A nanobody against a Chloroflexota lipoprotein

The surface covered by the nanobody combined a helix, a pair of strands and nearby loops, with aromatic and methionine side chains lying among charged ones. It belonged to a lipoprotein from Chloroflexota, and the sequence used may represent just one domain.

Target sequence: MYKGIGSLLLLLALAACQSGGDSPAMAVENYLRTRITGDETRLVALACRAREAEARTEAASFAPMNATIKALSCRADGSDGQYTVVACQGEMVTNYAGETRTWDLGARRFRTLQEDGRWKVCGFAR

Starting nanobody (VHH): QVQLVESGGGLVQAGGSLRLSCAASGSTLDDDLVGWYRQAPGKQRDFLAVITDRGSIKYADSVKGRFTISRDNAKNTAYLQMNSLKVEDTAVYYCAAFEMRELFNYYWGQGTQVTVSS

Backbone model:
């Protein structure tokens, strides 16, 4: 009687350790959090192959911005052909040469698709 | 759409100077941030300088004191004055404009080669 309960709890603990990067929403959240770091290699890894060049220049653009993100939350929001569309809420705050600016992360929606079993960010939806 | 064209690159001896220009067409730079970046072969694109639409300026530590960014909104152009050039400044130099109103949009020029010889 004891041993069956312990095995079930262990399986639940292993499931809880699964990565949260397996959804369109999480892919976009990871992309947006990585973008503000200016880390080109990490950001390219989160982009679809067709958008790798854009991810490189986007990472370079953010490197000097000293950006932070507040209250980021994304959700799947329909389809656009082969893409899953993702809508977000939250703000990005940049401090650029002493000038603070706030950007609405919900102002654009994102396209995502799977490549090699992983969700990737593939530009903007209309 | 906005197009950016860099000019003023070329071959220069170490210790020399060059002035790069970034001319915009298709829209005005008035409300944009303008940045200069460079990329040496096999390396990532590195930030050099930015000037905001309000005139605030930031430089990378590697060029501070040697490079000066400016803008002339009447001519729809930004500039990078590069003094005391070193061989390690050899790269393709890019300007970028960042639209700051509704969405984070950015536009890049095609680049201009700067080669500093010893």

Nothing here was measured: the structures were predicted, and every judgement about binding was inferred from them. Residues are numbered sequentially along each chain, without an antibody numbering scheme. Mutations were always in the nanobody, and the partners named for them are target residues. Each design was built on the best one so far, called the reference, and its mutations were kept only if it became the new reference.

1. F104N replaced a CDR3 phenylalanine that lay against target F62, M65 and W103. The model judged this design less likely to bind. The asparagine only grazed R108 and F124, and the nanobody shifted, losing the hydrogen bond from its T52 to target E99. Removing the ring probably left the hydrophobic patch poorly covered.

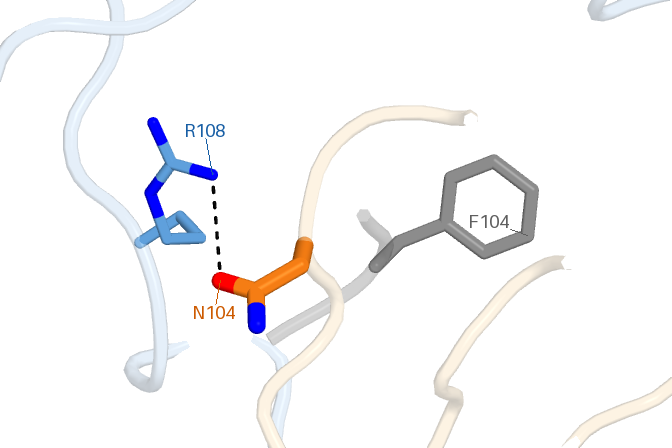
F104N near target R108, with the old binder laid onto the new pose; in the close-ups, old side chains are gray, new ones orange and target residues blue. The close-ups each come from a single predicted structure, whose polar contacts are dashed; the text goes by what most predictions agree on, which may be fewer bonds.

2. V50D, R54E, L103Y and Y106D came together. V50 had touched target Y96, R54 had paired with E99, L103 had met A107 and R108, and Y106 had contacted E58 and the E54 backbone. Binding became far less likely, by the model, and no reliable pose emerged. New acids near target E99 and E58 may have been repelled, though no single mutation could be blamed.

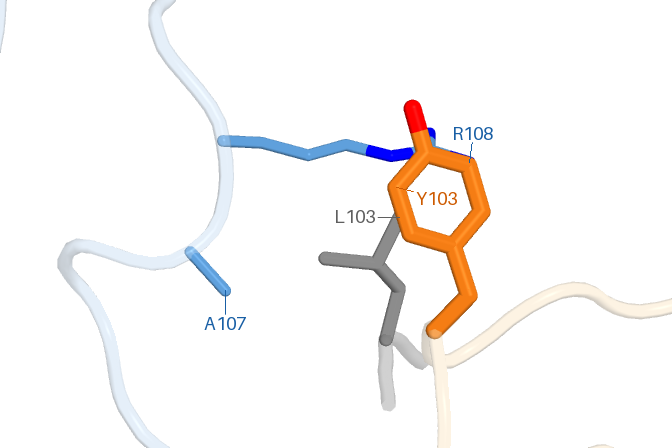
L103Y beside target A107 and R108, with the variant laid onto the earlier design's pose.

3. Y106T removed the CDR3 tyrosine that rested on target E58 and hydrogen-bonded to the E54 backbone. The predicted likelihood of binding was about unchanged, so the reference stayed. Threonine merely brushed S61, which nanobody Y37 now touched. The tyrosine's contacts were apparently dispensable.

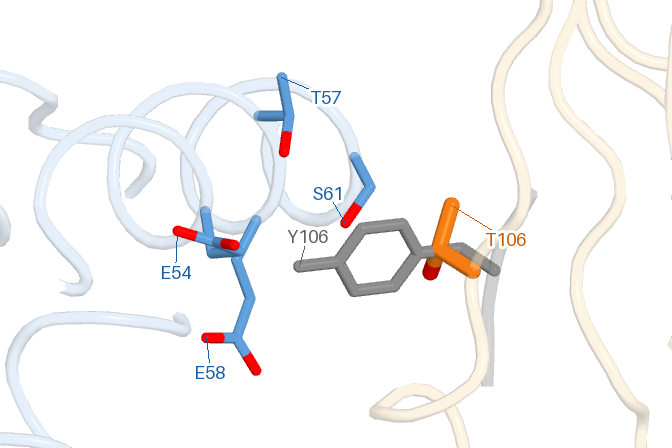
Y106T with target E54, T57, E58 and S61.

4. I57G stripped the side chain from a CDR2 residue that hardly reached target A97. By the model, the design was less likely to bind. Glycine skimmed Y96, the pose moved, and the bond from nanobody T52 to target E99 disappeared. Isoleucine may have mattered by steadying the backbone, which glycine would loosen.

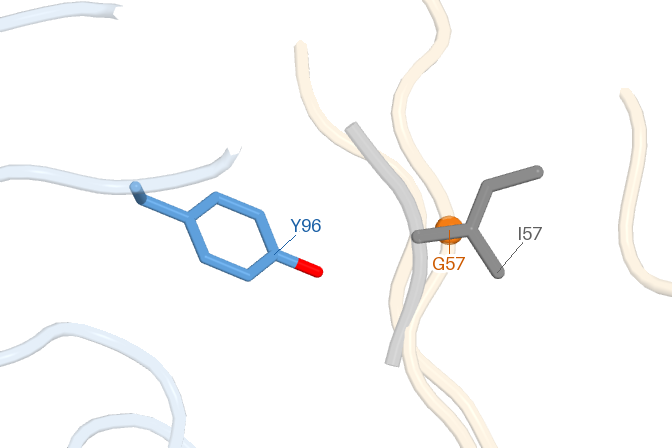
I57G near target Y96, with the old binder laid onto the new pose.

5. R54Q, G55S, F104Y and Y106L changed the salt-bridge partner of target E99, a glycine without contacts, the ring on the F62 patch and the ring on E58. The modelled chance of binding fell sharply. Q54 still touched E99 but could form no salt bridge, L106 lay on T57, and neither S55 nor Y104 held a contact. Vacating the hydrophobic patch was a plausible cause.

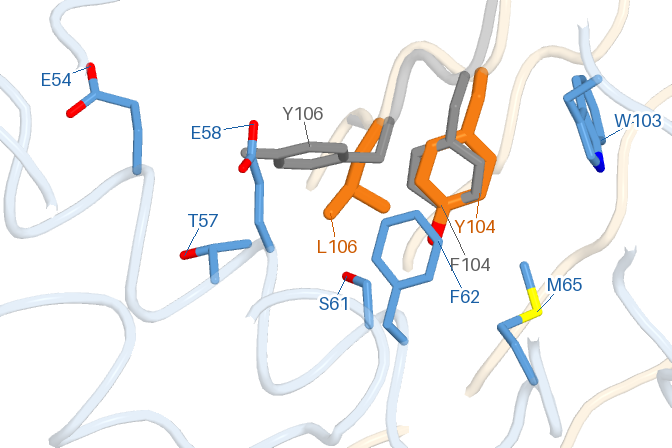
F104Y and Y106L with target E54, T57, E58, S61, F62, M65 and W103.

6. E102D, L103I, F104N and Y106L recast CDR3, where E102 had grazed target A107, L103 had met A107 and R108, F104 had covered the F62 patch and Y106 had lain on E58. The model rated this design more likely to bind, and it became the reference. I103 took over F62, M65 and W103 and also reached M92. N104 hydrogen-bonded to R35 and lay against R108 and F124, D102 formed a salt bridge with R108, and L106 met S61. F104N, unfavorable alone, probably suited a loop in which a neighbor filled the patch.

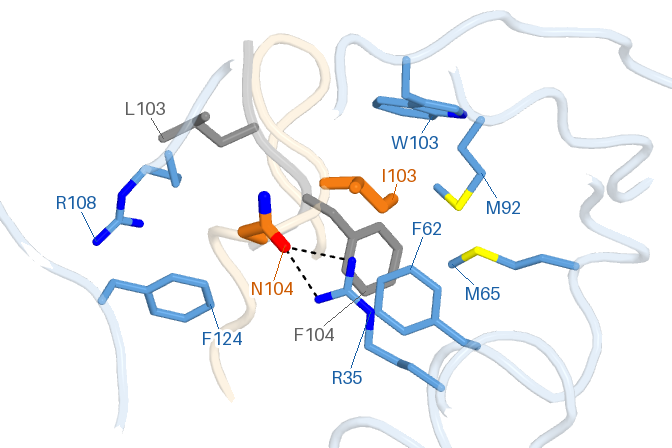
F104N and L103I with target R35, F62, M65, M92, W103, R108 and F124.

7. M100T shortened a CDR3 residue that by now only brushed target R101 and W103. Binding was more likely, by the model, making this the new reference. Threonine touched the same pair just as lightly, so the contacts did not explain the gain. A compact, branched side chain may have steadied the loop.

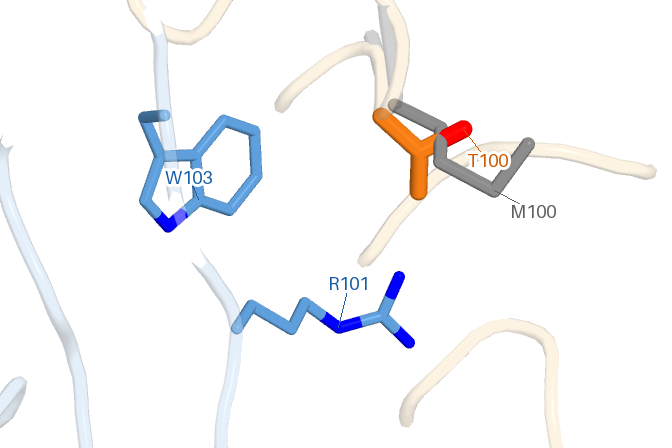
M100T beside target R101 and W103.

8. L33I, R54N, I57Y and F98W altered residues that, in order, touched target Y96, paired with E99, grazed A97 and covered S61, F62 and M65. The result was much less likely to bind in the model. I33 moved to R101 and W103, N54 offered E99 only a hydrogen bond, Y57 still grazed A97, and W98 lost F62. Nanobody K58 also left Y96, so weaker coverage of the target's aromatic rings may have contributed.

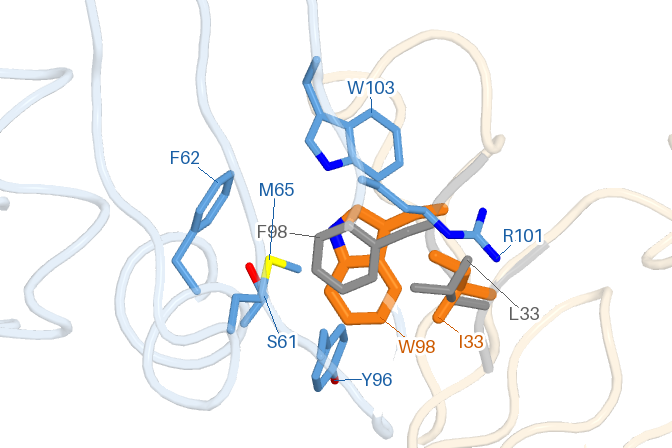
F98W and L33I with target S61, F62, M65, Y96, R101 and W103.

9. T100R, N104K and N105D put charges into CDR3. T100 had been close to target R101 and W103, while N104 and N105 had hydrogen-bonded to R35 and R108 respectively. The model found binding far less likely and settled on no dependable pose. Positive side chains at 100 and 104 would have faced target arginines, suggesting repulsion.

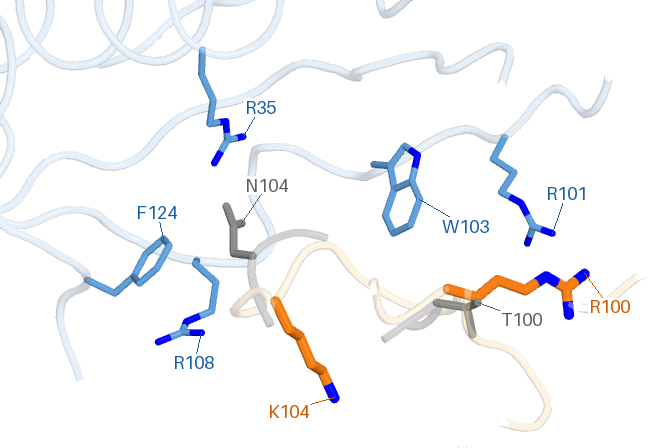
N104K and T100R with target R35, R101, W103, R108 and F124.

10. L33Y, I57W, K58H and I103W introduced four rings. L33 had touched target Y96, I57 had grazed A97, K58 had contacted Y96, A97 and the P64 backbone, and I103 had filled the hydrophobic patch. Predicted binding became much less likely. Although Y33 gained hydrogen bonds to target E99 and R101, H58 kept only A97, W57 added nothing, and the tryptophan at 103 missed M65. The added bulk may have disturbed the fit, including the now-broken salt bridge from nanobody R54 to target E99.

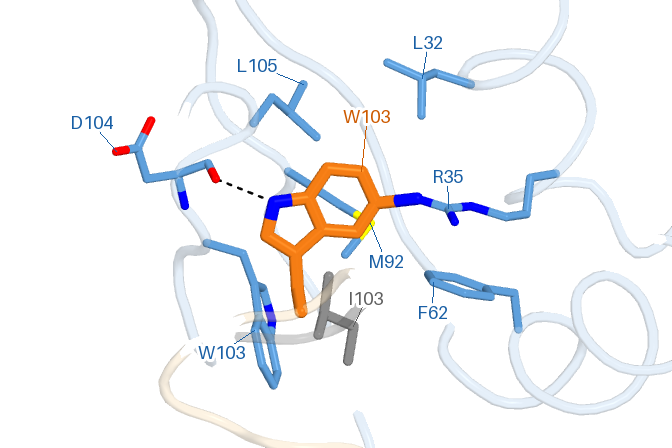
I103W among target L32, R35, F62, M92, W103, D104 and L105.

11. L33V trimmed a CDR1 residue resting on target Y96. It came with E99S and R101K in the nanobody's CDR3, where the glutamate had skimmed target W103 and the arginine had no steady partner. This design was more likely to bind, by the model, and took over as the reference. The mutated positions kept much the same contacts, but nanobody F98 gained target Y96 and W103, and T100 settled against target R101, while K58 lost some contacts. Smaller side chains may have let CDR3 seat better, though the credit could not be divided.

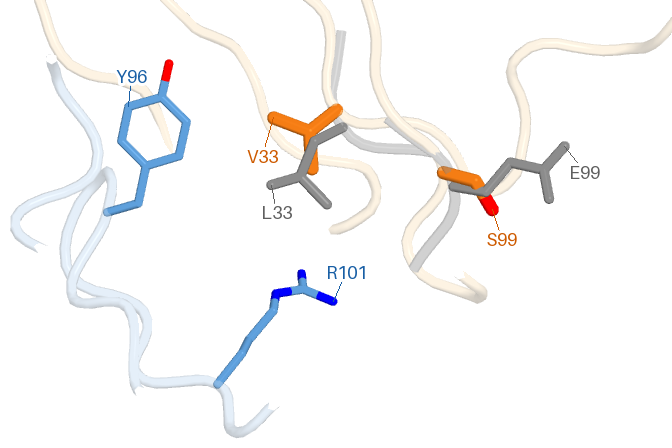
L33V and E99S with target Y96 and R101.

12. L106V shortened a leucine that now spanned E58, S61 and F62 on the target helix. The modelled likelihood of binding dropped. Valine barely reached S61, and nanobody W108 lost its hydrogen bonds to S61 and the T57 backbone. Threonine had been tolerated here in design 3, so leucine's reach seemed to matter in the recast loop.

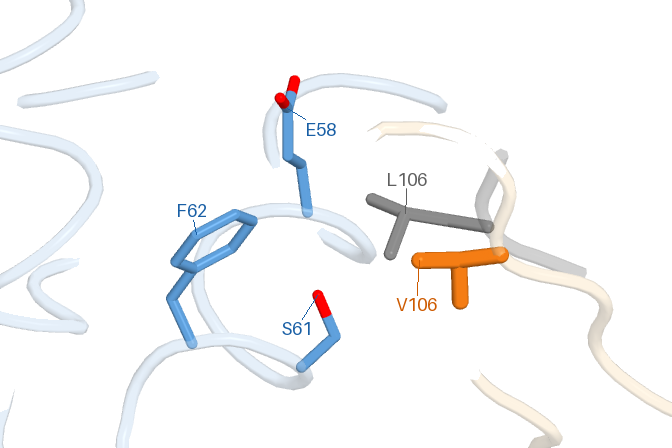
L106V against target E58, S61 and F62.

13. F98G, D102M and N105D replaced the ring covering target M65, Y96 and W103, along with the salt bridge and hydrogen bond to R108. In the model, the design was far less likely to bind. G98 and D105 made no lasting contact, and M102 only brushed W103. Giving up hydrophobic and polar anchors together probably accounted for the decline.

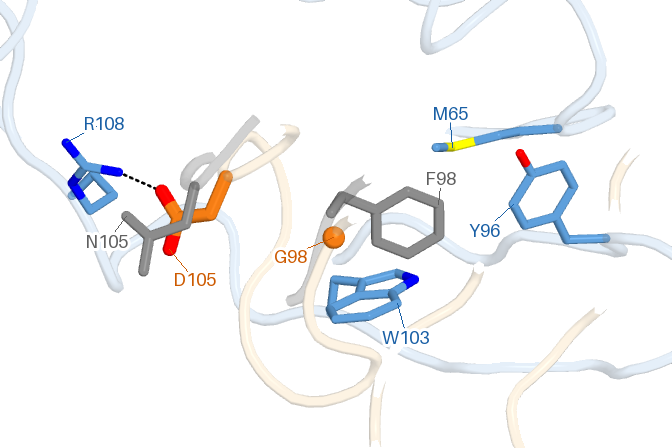
F98G and N105D with target M65, Y96, W103 and R108.

14. V50I enlarged a residue on target Y96, while D53L and D102S removed the acids paired with target R101 and R108. Binding looked much less likely to the model. I50 stayed on Y96, but nanobody F98 left it; L53 had no steady partner, and S102 grazed W103 and A107. The two lost salt bridges were the likeliest explanation.

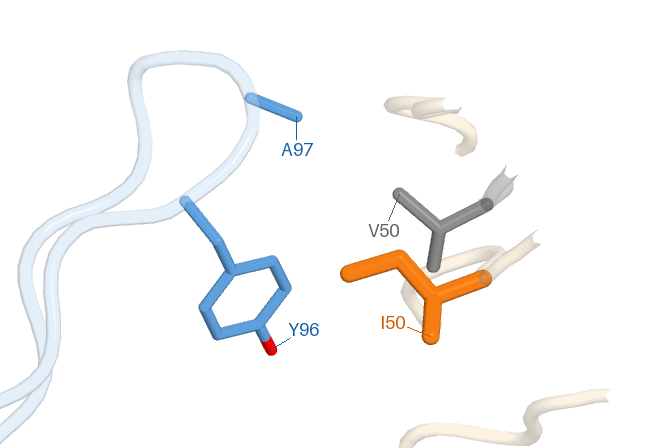
V50I beside target Y96 and A97.

15. D53N, R54P and S56P changed CDR2 residues that had paired with target R101, leaned on E99 and hydrogen-bonded to E99, respectively; N104D changed the partner of R35. The computed chance of binding fell steeply, with no trustworthy pose. Two prolines may have distorted CDR2, obscuring any effect of the acid near R35.

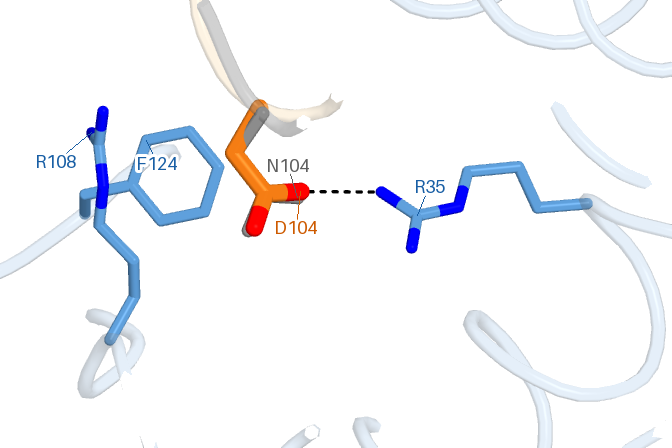
N104D with target R35, R108 and F124.

16. V34I, I57T, K58Q and F98L replaced a valine without contacts, two residues next to target A97, and the ring on M65, Y96 and W103. The model considered this design less likely to bind. I34 and T57 changed little at the interface, and Q58 gained a hydrogen bond to the A97 backbone, but L98 retained only M65. Leucine was probably too small to span the patch.

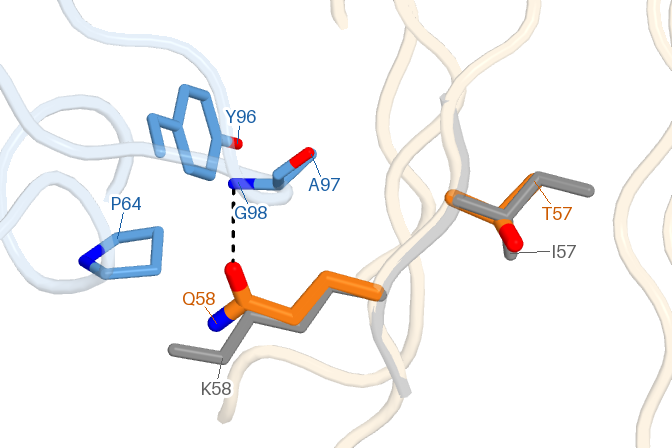
K58Q and I57T with target P64, Y96, A97 and G98.

17. T52V, D53H and I57L altered CDR2, where T52 had hydrogen-bonded to target E99, D53 had paired with R101 and I57 had skimmed A97. The design was far less likely to bind, by the model. V52 lay on Y96 and E99, H53 rested on R101, and L57 still skimmed A97. Simple packing apparently could not replace the hydrogen bond and salt bridge.

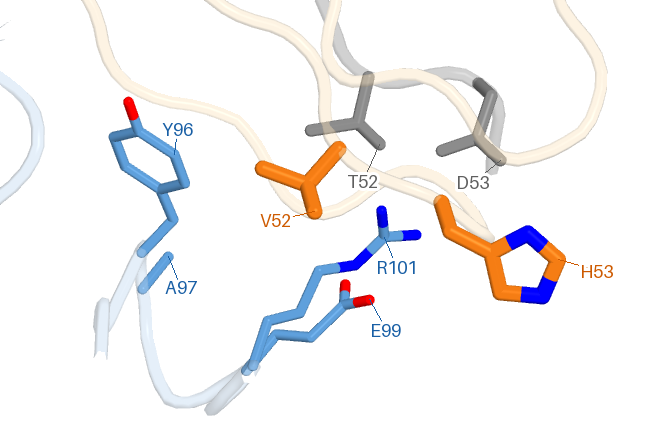
T52V and D53H with target Y96, A97, E99 and R101.

18. D53Y, F98E, D102Y and N104Q changed the partners of target R101, the M65 patch, R108 and R35, in that order. The model made binding much less likely. Y53 leaned on R101, E98 hydrogen-bonded to Y96, Y102 found no stable partner, and Q104 barely met R108. Losing both salt bridges while placing a charge on a hydrophobic surface was probably too costly.

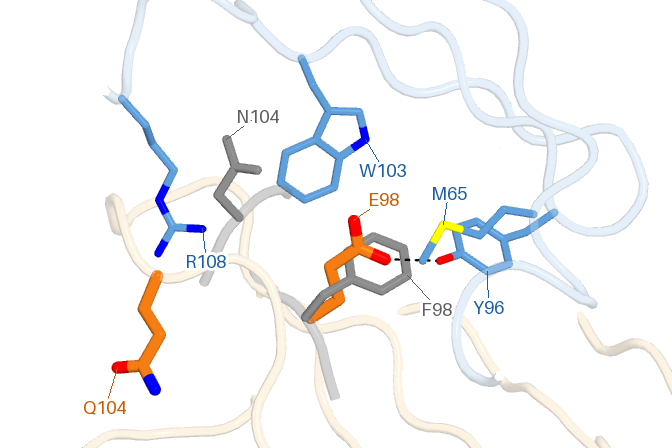
N104Q and F98E with target M65, Y96, W103 and R108, the old binder laid onto the new pose.

Design 11 was the best overall, carrying L33V, E99S, M100T, R101K, E102D, L103I, F104N and Y106L. Its interface was confidently predicted, and by the model it was far more likely to bind than the starting nanobody.

Final nanobody: QVQLVESGGGLVQAGGSLRLSCAASGSTLDDDVVGWYRQAPGKQRDFLAVITDRGSIKYADSVKGRFTISRDNAKNTAYLQMNSLKVEDTAVYYCAAFSTKDINNLYWGQGTQVTVSS

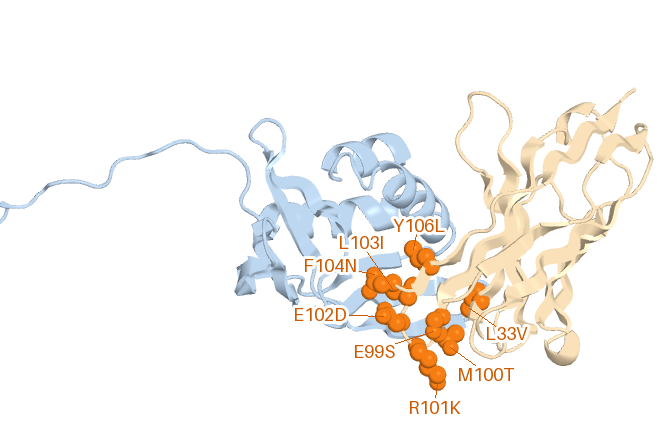
The final complex, with the target pale blue, the nanobody pale orange and side chains that differ from the start as orange spheres.

The predictions favored a hydrophobic center with matched polar edges, although much of the evidence came from grouped mutations. At the center, nanobody I103 covered target F62, M65, M92 and W103, and F98 bridged M65, Y96 and W103. Leucine at 106 suited the helix better than valine, with framework W108 bonded alongside. At one edge, the acid D102 and the neutral amides N104 and N105 engaged target R108 and R35. At the other, nanobody D53 paired with target R101, and the hydroxyls of T52 and S56 bonded to target E99. Compact residues suited positions 33 and 100. The predictions argued against uncovering the center, replacing its side chains with tryptophan, dropping the salt-bridging acids, setting positive charges opposite the target's arginines, and introducing glycine or proline into CDR2.